Student: An exposed tyrosine stands out on a loop of our target, a PepSY domain-containing protein from a Chloroflexota bacterium. The binder is an antibody Fv.

Target: MLTVDEARNVAEVFLQDKYYNSKIHFLNNRLITRNNAQIYELHGAMNMRSHGVFDRFIIDKAANKYLFRIEIDAKEGYVVNYELT

Starting design: VH: EVQLVESGGGLVQPGGSLRLSCAASGFNIRFYNMSWVRQAPGKGLEWVSLIRIVGNTYYADSVKGRFIISRDNSKNTLYLQMNSLRAEDTAVYYCARFKGDIGMDVWGQGTTVTVSS VL: DIQLTQSPSFLSASVGDRVTITCRASQGIDDDLAWYQQKPGKAPKLLIYGADKLESGVPSRFSGSGSGTEFKLTISSLQPEDFATYYCQQDDRGGKITFGQGTRLEIK

Predicted starting complex, target first:
């Protein structure tokens, strides 16, 4: 079974692969049971920054901030589901 | 306690082969991007290879086609198969675990490979 | 490939000094930069990740800044245990990783 640190790392890598240049900040987590499977439900914030070439010309870097919820299978470590808001 | 321990280094002639191992404890390598980094005597750090969680592999141009990174998740062990070794491959070889996609937060103590006649 | 160039390559400083090491990338890398400390005969130790985030257990006198192509590592009040070689490192979005050439910090 994954530790919470392992689940966070899987989630971080997954989100960074999907969302270009994202910064991931975890806020909370819980272990839930669904259909006899244990799942880490992870919550956090994700910032997507502009491309670095012109980064010094961008004043409001918080414009692309999202909250995320992501579910990681606690046994096998695959992403079950995720949402951005 | 999270730990990485390299082994398999030694003296080998040019053109020879050597397989390095990196045993992990305190965490499961299956859930981390993993890397090999080398350092020639008196020189800086040089990235060698990366294996990602999903299994994709990447290599520095200097070793591509000669080195193969792999892992055995059942043994919690990372490997580097080094073929067609050259004198410039002489270095201390470190294995390292990534924190997300950026910084390597856990390193082994290294294993020394010497390629010499 | 992305090249990282550190400056200075060598720095002599006294205990208590404020020290700044610069890393310049040949292309924009946003904040995908890490800093490492390495002492002779030892493995590197992660200090800073994501350009400005302090790794757990690293003293607060270390800080990182920058984005894009120019990054700095600052030691606010140099301690005897800080004499070491420092490396910056980037993750090329294509899967290639590079290190700077290193900055050796010695006692003056």

How do they meet?

Tutor: That tyrosine, Tyr20, touches light-chain Arg93. The light chain also reaches target Asn21, Lys23 and Arg49, while the heavy chain lies along a helix from Glu6 to Asp17. Numbering is sequential along each chain, not a standard antibody scheme. All structures and binding changes here are computed, with nothing measured in the lab.

Student: Round one makes heavy-chain N28T and N33H. Asn28's backbone hydrogen-bonds to target Glu6, and Asn33 grazes Val13. What happens?

Tutor: The pair is predicted to diminish binding. No reliable pose emerges, so the cause is unclear.

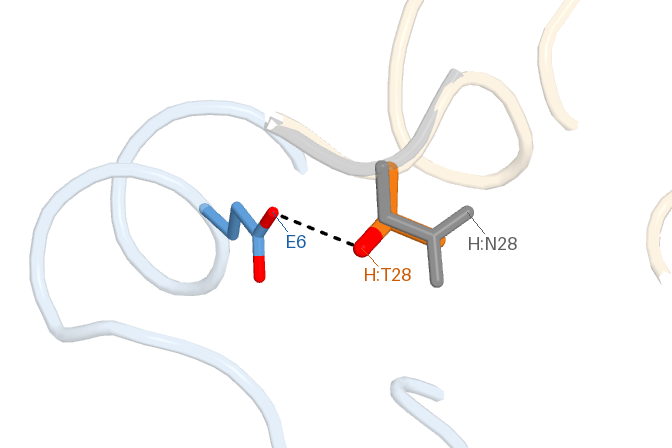
Heavy-chain N28T near Glu6, with the old side chain gray, the new one orange and target residues blue. Each close-up shows one of several predicted models, with close polar atoms joined by dashes; the description keeps to bonds found in a majority of the models.

Student: What about heavy-chain Y32T and R52K with light-chain D31S? Tyr32 rests against target Glu6 and Asn9, Arg52 forms a salt bridge with Asp17, and Asp31 bridges to Lys23 and Arg49.

Tutor: Predicted binding is greatly diminished, and the pose is uncertain. Removing both an aromatic ring and an acid facing two basic residues may be costly.

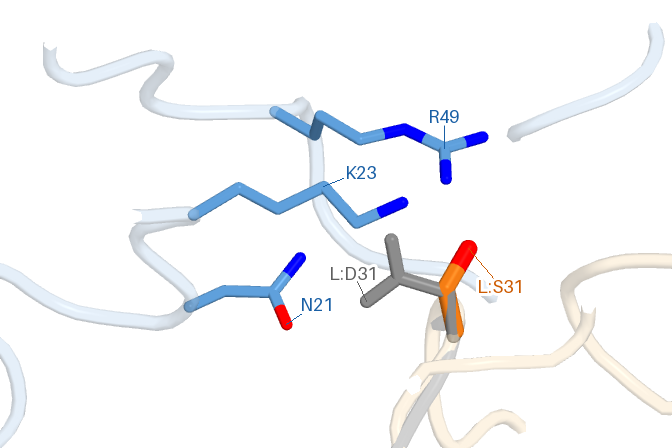
Light-chain D31S, laid onto the earlier pose, with target Asn21, Lys23 and Arg49.

Student: Round three pairs heavy-chain N28Y, at the Glu6 contact, with light-chain G28D, where glycine has no stable contact.

Tutor: These are predicted to diminish binding sharply. Without a trustworthy pose, I cannot separate the effects of added bulk and added charge.

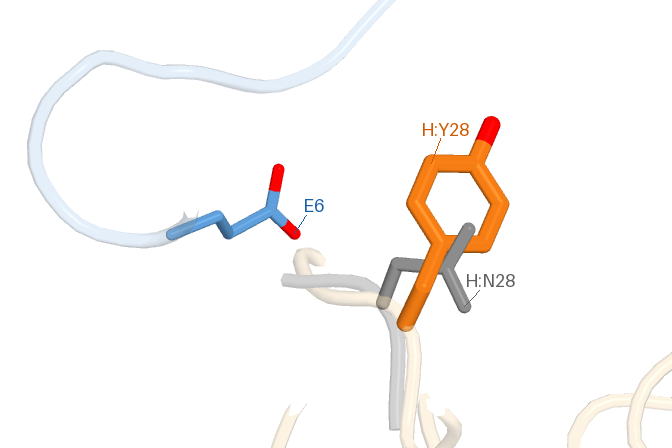
Heavy-chain N28Y beside target Glu6.

Student: And heavy-chain R30P, Y32V and I53V? Arg30 makes a salt bridge and hydrogen bond with target Glu76, Tyr32 covers Glu6 and Asn9, and Ile53 touches Val13.

Tutor: Again the prediction is greatly diminished binding, with no dependable pose. Proline could distort CDR-H1, and both valines offer less packing surface.

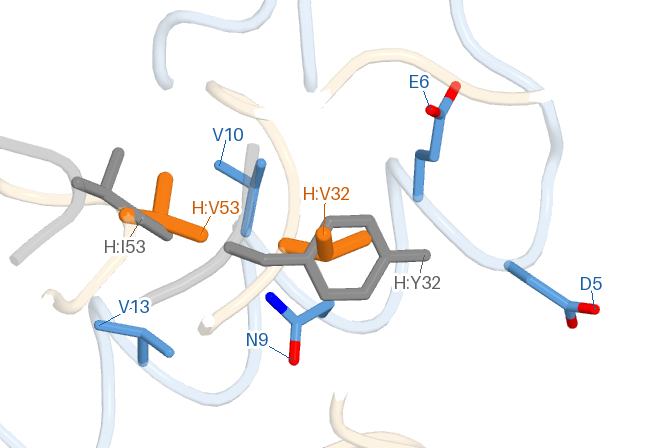
Heavy-chain I53V and Y32V with target Glu6, Asn9 and Val13.

Student: Round five is heavy-chain D101S, in CDR-H3. The aspartate lies against target Gln16, bonding to it through a backbone atom, and sits near Asp17.

Tutor: This is predicted to boost binding, and it becomes the running best. Serine keeps the backbone bond and adds another hydrogen bond to Gln16. Removing a negative charge beside Asp17 probably also relieves repulsion.

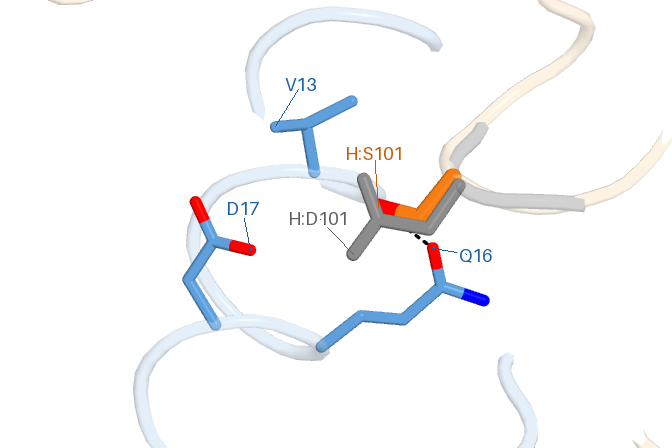
Heavy-chain D101S with target Val13, Gln16 and Asp17.

Student: Next come heavy-chain Y32R and G100Y. Both old residues meet target Asn9, the tyrosine by packing and the glycine by a backbone hydrogen bond.

Tutor: Binding is predicted to diminish greatly, and the pose is unreliable. A ring may not fit where glycine approaches the helix, though losing Tyr32 could matter as much.

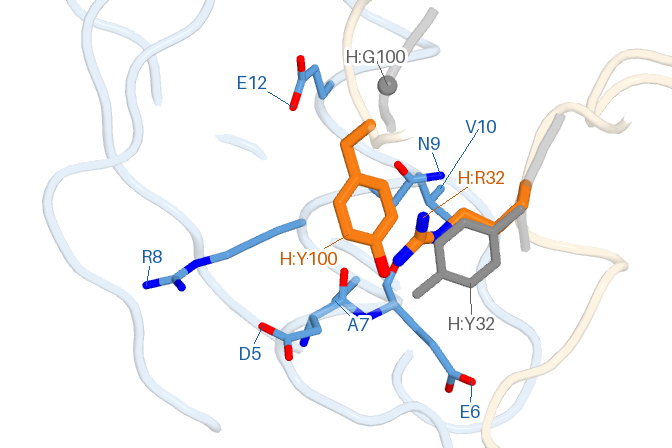
Heavy-chain G100Y and Y32R, laid onto the earlier pose, with target Glu6, Asn9 and Glu12.

Student: How does heavy-chain R30H fare alone, given the arginine's bonds to target Glu76?

Tutor: Predicted binding is essentially unchanged, so Arg30 stays. Histidine makes no lasting contact, which suggests the salt bridge contributes little, as is common when charges are exposed to water.

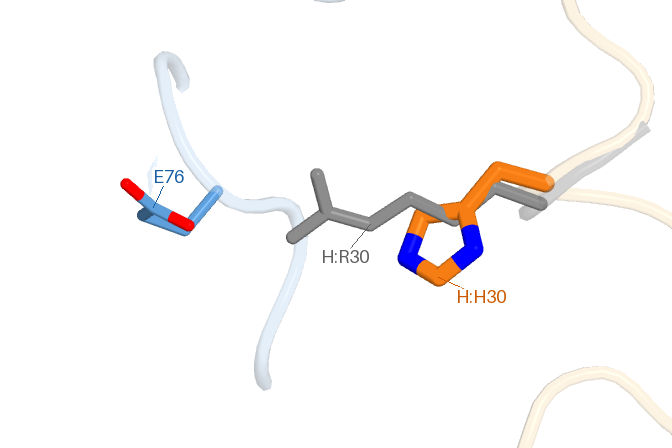
Heavy-chain R30H near target Glu76.

Student: Round eight makes heavy-chain N28S and Y58Q. Asn28 touches and bonds to target Glu6, while Tyr58 has no regular contact.

Tutor: Together they are predicted to boost binding, and both carry forward. Ser28 keeps the backbone bond, and Gln58 stays off the target. Elsewhere, heavy-chain Arg52 loses its Asp17 bridge, Arg30 packs less against Glu76, and light-chain Lys53 nears target Lys23. These contacts do not explain the gain.

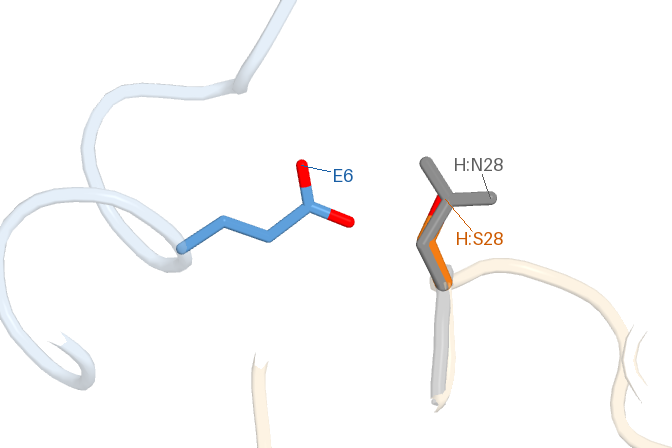
Heavy-chain N28S beside target Glu6.

Student: Now heavy-chain S101T with light-chain K53T and D91H. Ser101 bonds to target Gln16, Lys53 sits near Lys23, and Asp91 has no consistent contact.

Tutor: The trio is predicted to boost binding and joins the running best. Thr101 keeps the Gln16 bonds and also meets Val13, presumably through its extra methyl. Thr53 removes a like-charge pairing, while His91 stays off the target. Light-chain Gly50 gains a backbone bond to Lys23, and Asp30 loses its bond to Asn21. Packing and charge relief may both help.

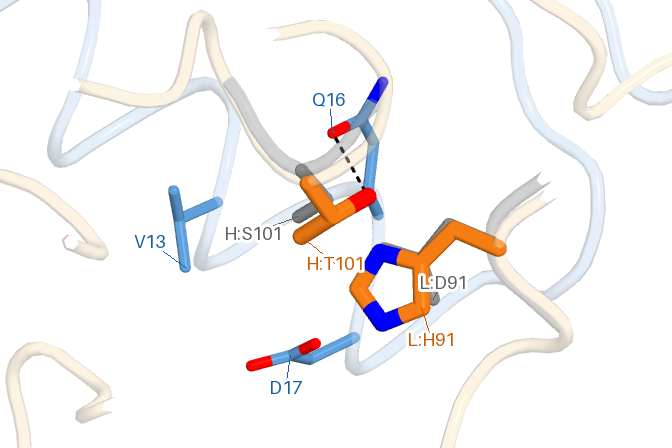
Heavy-chain S101T and light-chain D91H with target Val13, Gln16 and Asp17.

Student: What of heavy-chain S28Y and K99N? Ser28 holds the backbone bond to target Glu6, and Lys99 brushes Asn9.

Tutor: They are predicted to diminish binding substantially. Yet Tyr28 keeps the bond, and Asn99 skims Asn9 and Glu12, so the contacts reveal little. Tyrosine at 28 has now accompanied a large loss twice, though never alone.

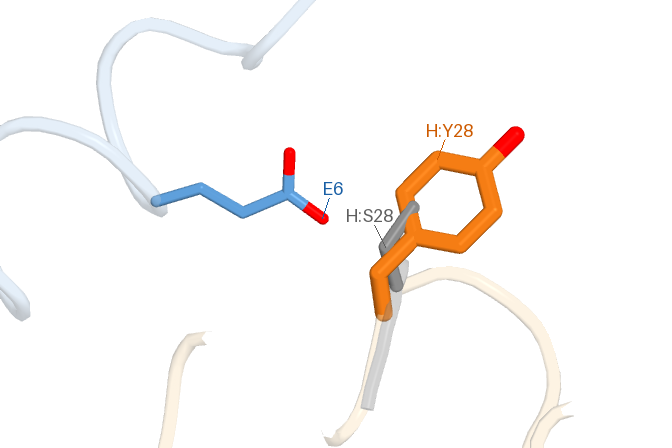
Heavy-chain S28Y beside target Glu6.

Student: Round eleven combines heavy-chain I53L and light-chain D32T. Ile53 leans on target Val13, and Asp32 just reaches Asn21.

Tutor: A boost in binding is predicted, and both enter the running best. Leu53 spans Val10 and Val13, while Thr32 makes no stable contact. Light-chain Asp31 gains a backbone bond to Asn21 and loses its Lys23 bridge. Fuller cover of the hydrophobic valines is a plausible reason, though leucine's share is not isolated.

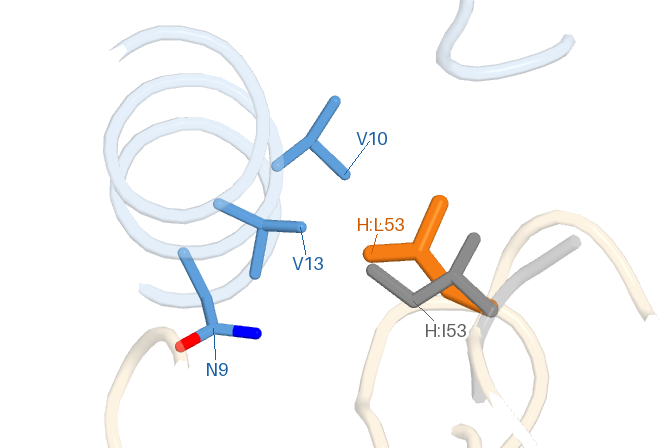
Heavy-chain I53L with target Asn9, Val10 and Val13.

Student: And light-chain D30S with G50E? Asp30 lies against target Tyr20 and Asn21, and Gly50's backbone bonds to Lys23.

Tutor: Predicted binding holds about level, so neither is kept. Ser30 and light-chain Asp92 gain hydrogen bonds to Tyr20. Glu50 bonds to Gln16 and touches Lys23, but loses the backbone bond and approaches negative Glu12. Heavy-chain Ile102 also loses its packing against Gln16. Gains and losses may cancel.

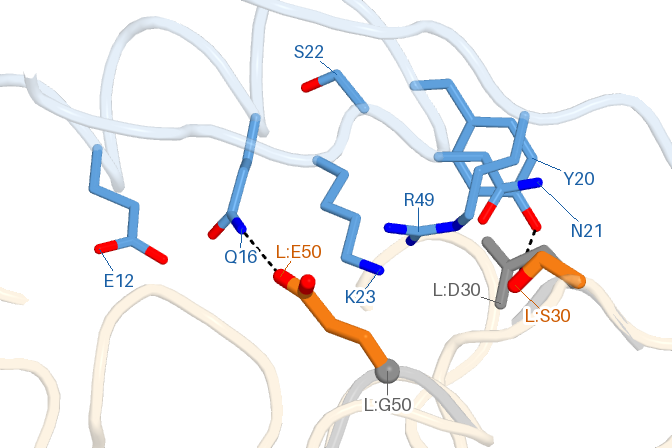
Light-chain D30S and G50E with target Glu12, Gln16, Tyr20, Asn21 and Lys23.

Student: Round thirteen makes light-chain D31A, G50R and D52R. Asp31 engages target Asn21 and Arg49, Gly50 bonds to Lys23, and Asp52 forms a salt bridge with that lysine.

Tutor: This set is predicted to diminish binding. Ala31 hardly reaches Asn21, Arg50 lies against Lys23, and Arg52 nears Arg49. The heavy-chain Ile102 contact goes too. Trading salt bridges for positive charges beside a basic patch is the likely cost.

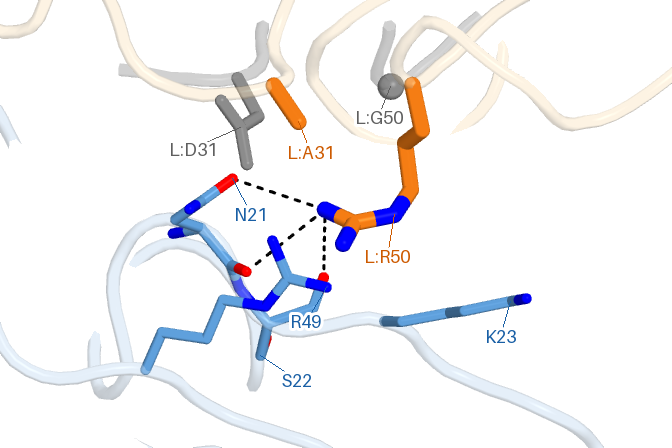
Light-chain G50R and D31A with target Asn21, Lys23 and Arg49.

Student: What about heavy-chain F27H and light-chain T53Q? The old residues only skim target Glu6 and Lys23, respectively.

Tutor: The prediction shows no real change in binding, and the running best stands. His27 still skims Glu6, while Gln53 grazes Lys23 and His25. Both positions seem peripheral.

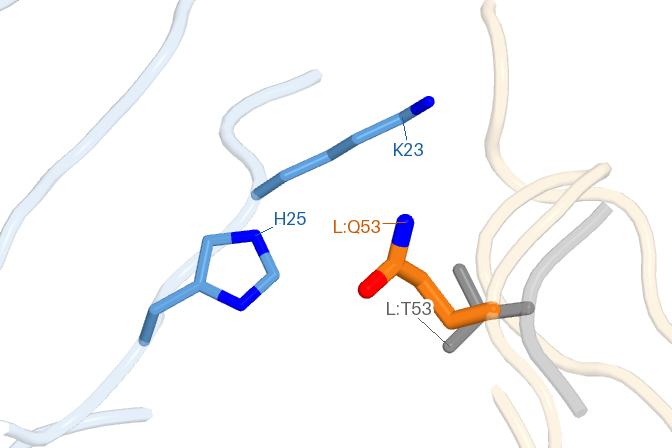
Light-chain T53Q with target Lys23 and His25.

Student: Next are heavy-chain R52V and L53N. Arg52 now only brushes target Asp17, while Leu53 covers Val10 and Val13.

Tutor: Binding is predicted to diminish. Val52 has no stable contact and Asn53 scarcely meets the valines, although light-chain His91 gains a backbone bond to Tyr20. A polar amide probably suits that hydrophobic patch poorly, but losing the arginine may contribute.

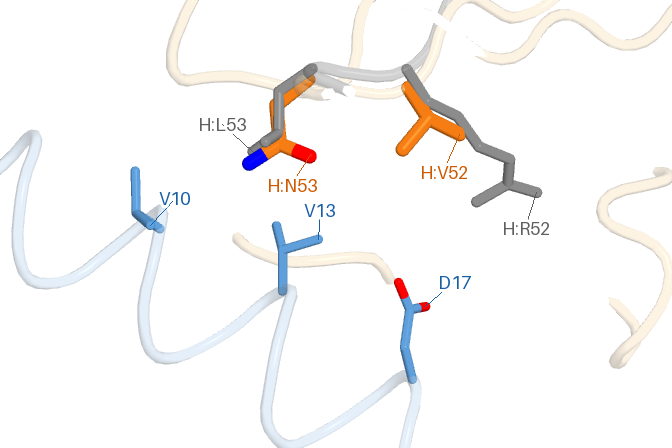
Heavy-chain L53N and R52V with target Val10, Val13 and Asp17.

Student: Round sixteen pairs heavy-chain F98S with light-chain R93I. Phe98 grazes target Asn9, and Arg93 rests on Tyr20.

Tutor: Here the prediction is diminished binding. Ile93 keeps the Tyr20 contact and adds a backbone bond, and Ser98 still grazes Asn9, but heavy-chain Ile102 leaves Gln16. Perhaps Phe98 supports CDR-H3, or the aromatic ring of Tyr20 prefers arginine's flat, charged tip.

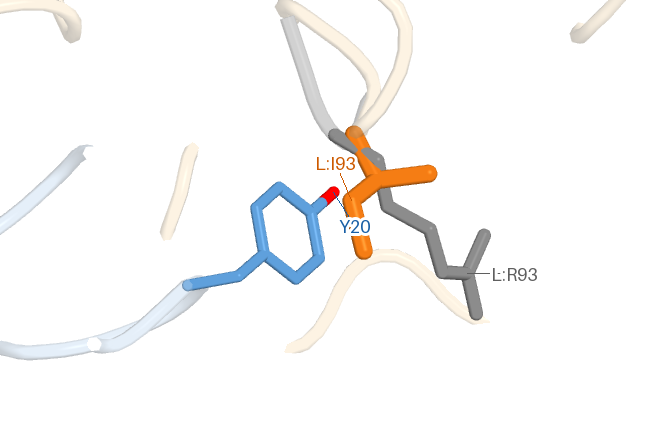
Light-chain R93I beside target Tyr20.

Student: And heavy-chain Y32W alone, where tyrosine spans target Glu6 and Asn9?

Tutor: Tryptophan is predicted to diminish binding. It retains Asn9 but loses Glu6, and heavy-chain Ile102 slips off Gln16. Since threonine, valine and arginine here also appeared in losing combinations, tyrosine's particular shape seems to fit.

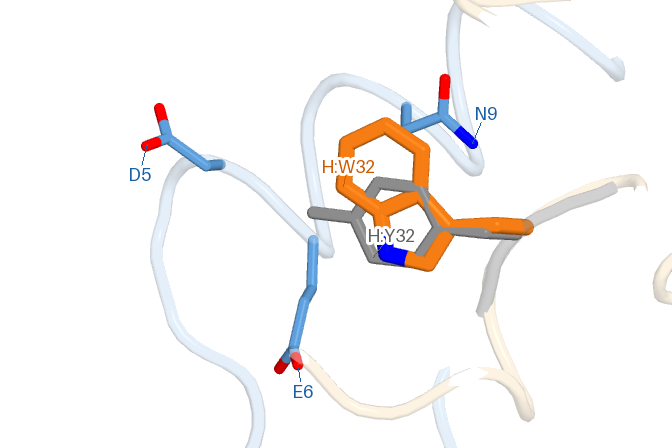
Heavy-chain Y32W with target Asp5, Glu6 and Asn9.

Student: Round eighteen makes heavy-chain F31L and light-chain D30I. Phe31 nestles against target Leu2, Glu6 and Val10, with a backbone bond to Asn9. Asp30 touches Tyr20 and Asn21.

Tutor: Predicted binding stays about the same, and neither is kept. Leu31 preserves those contacts, suggesting a ring is optional. Ile30 meets Asn21 and His51, while light-chain Thr32 picks up Tyr20. Light-chain Asp31 loses its Asn21 bond, heavy-chain Arg30 its Glu76 bridge, and heavy-chain Ile102 its Gln16 contact.

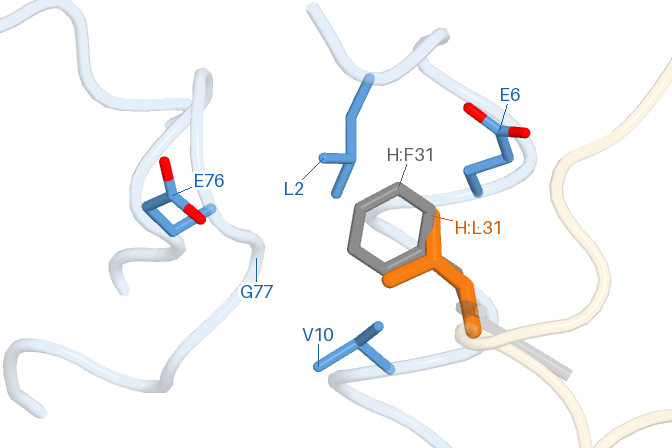
Heavy-chain F31L with target Leu2, Glu6 and Val10.

Student: Which design is best overall?

Tutor: The one from round eleven, with heavy-chain N28S, I53L, Y58Q and D101T, and light-chain D32T, K53T and D91H. It is predicted to bind far better than the start, with a confidently modelled interface.

Final design: VH: EVQLVESGGGLVQPGGSLRLSCAASGFSIRFYNMSWVRQAPGKGLEWVSLIRLVGNTQYADSVKGRFIISRDNSKNTLYLQMNSLRAEDTAVYYCARFKGTIGMDVWGQGTTVTVSS VL: DIQLTQSPSFLSASVGDRVTITCRASQGIDDTLAWYQQKPGKAPKLLIYGADTLESGVPSRFSGSGSGTEFKLTISSLQPEDFATYYCQQHDRGGKITFGQGTRLEIK

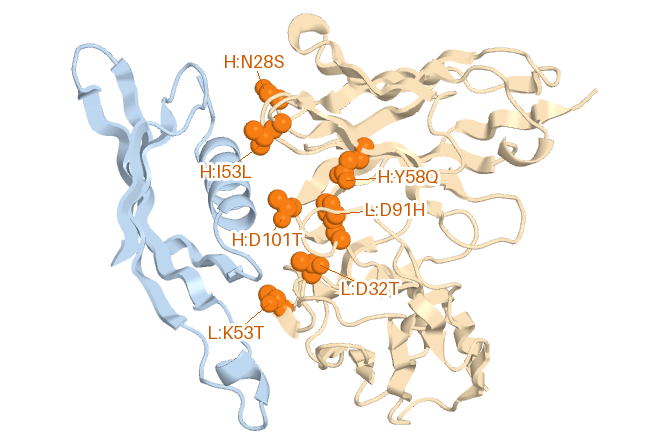
The final complex, with the target pale blue, the binder pale orange and side chains that differ from the start as orange spheres.

Student: So what does this target want from a binder?

Tutor: Along its helix, the predictions favor hydrophobic heavy-chain side chains: phenylalanine or leucine at 31 against Leu2 and Val10, and leucine at 53 across Val10 and Val13. They favor Tyr32 over Glu6 and Asn9, small Ser28 and Gly100 making backbone bonds to those same residues, and a neutral hydroxyl side chain at 101 bonding to Gln16, with Ile102 alongside.

On the light chain, they favor Asp31 facing target Arg49, Asp52 facing Lys23, and Arg93 against Tyr20. They argue against an acid beside Asp17 and against replacing heavy-chain Tyr32. More tentatively, since these mutations came in groups, they disfavor positive charges near Lys23 and Arg49, a polar residue over the valines, and bulky rings at heavy-chain 28 or 100.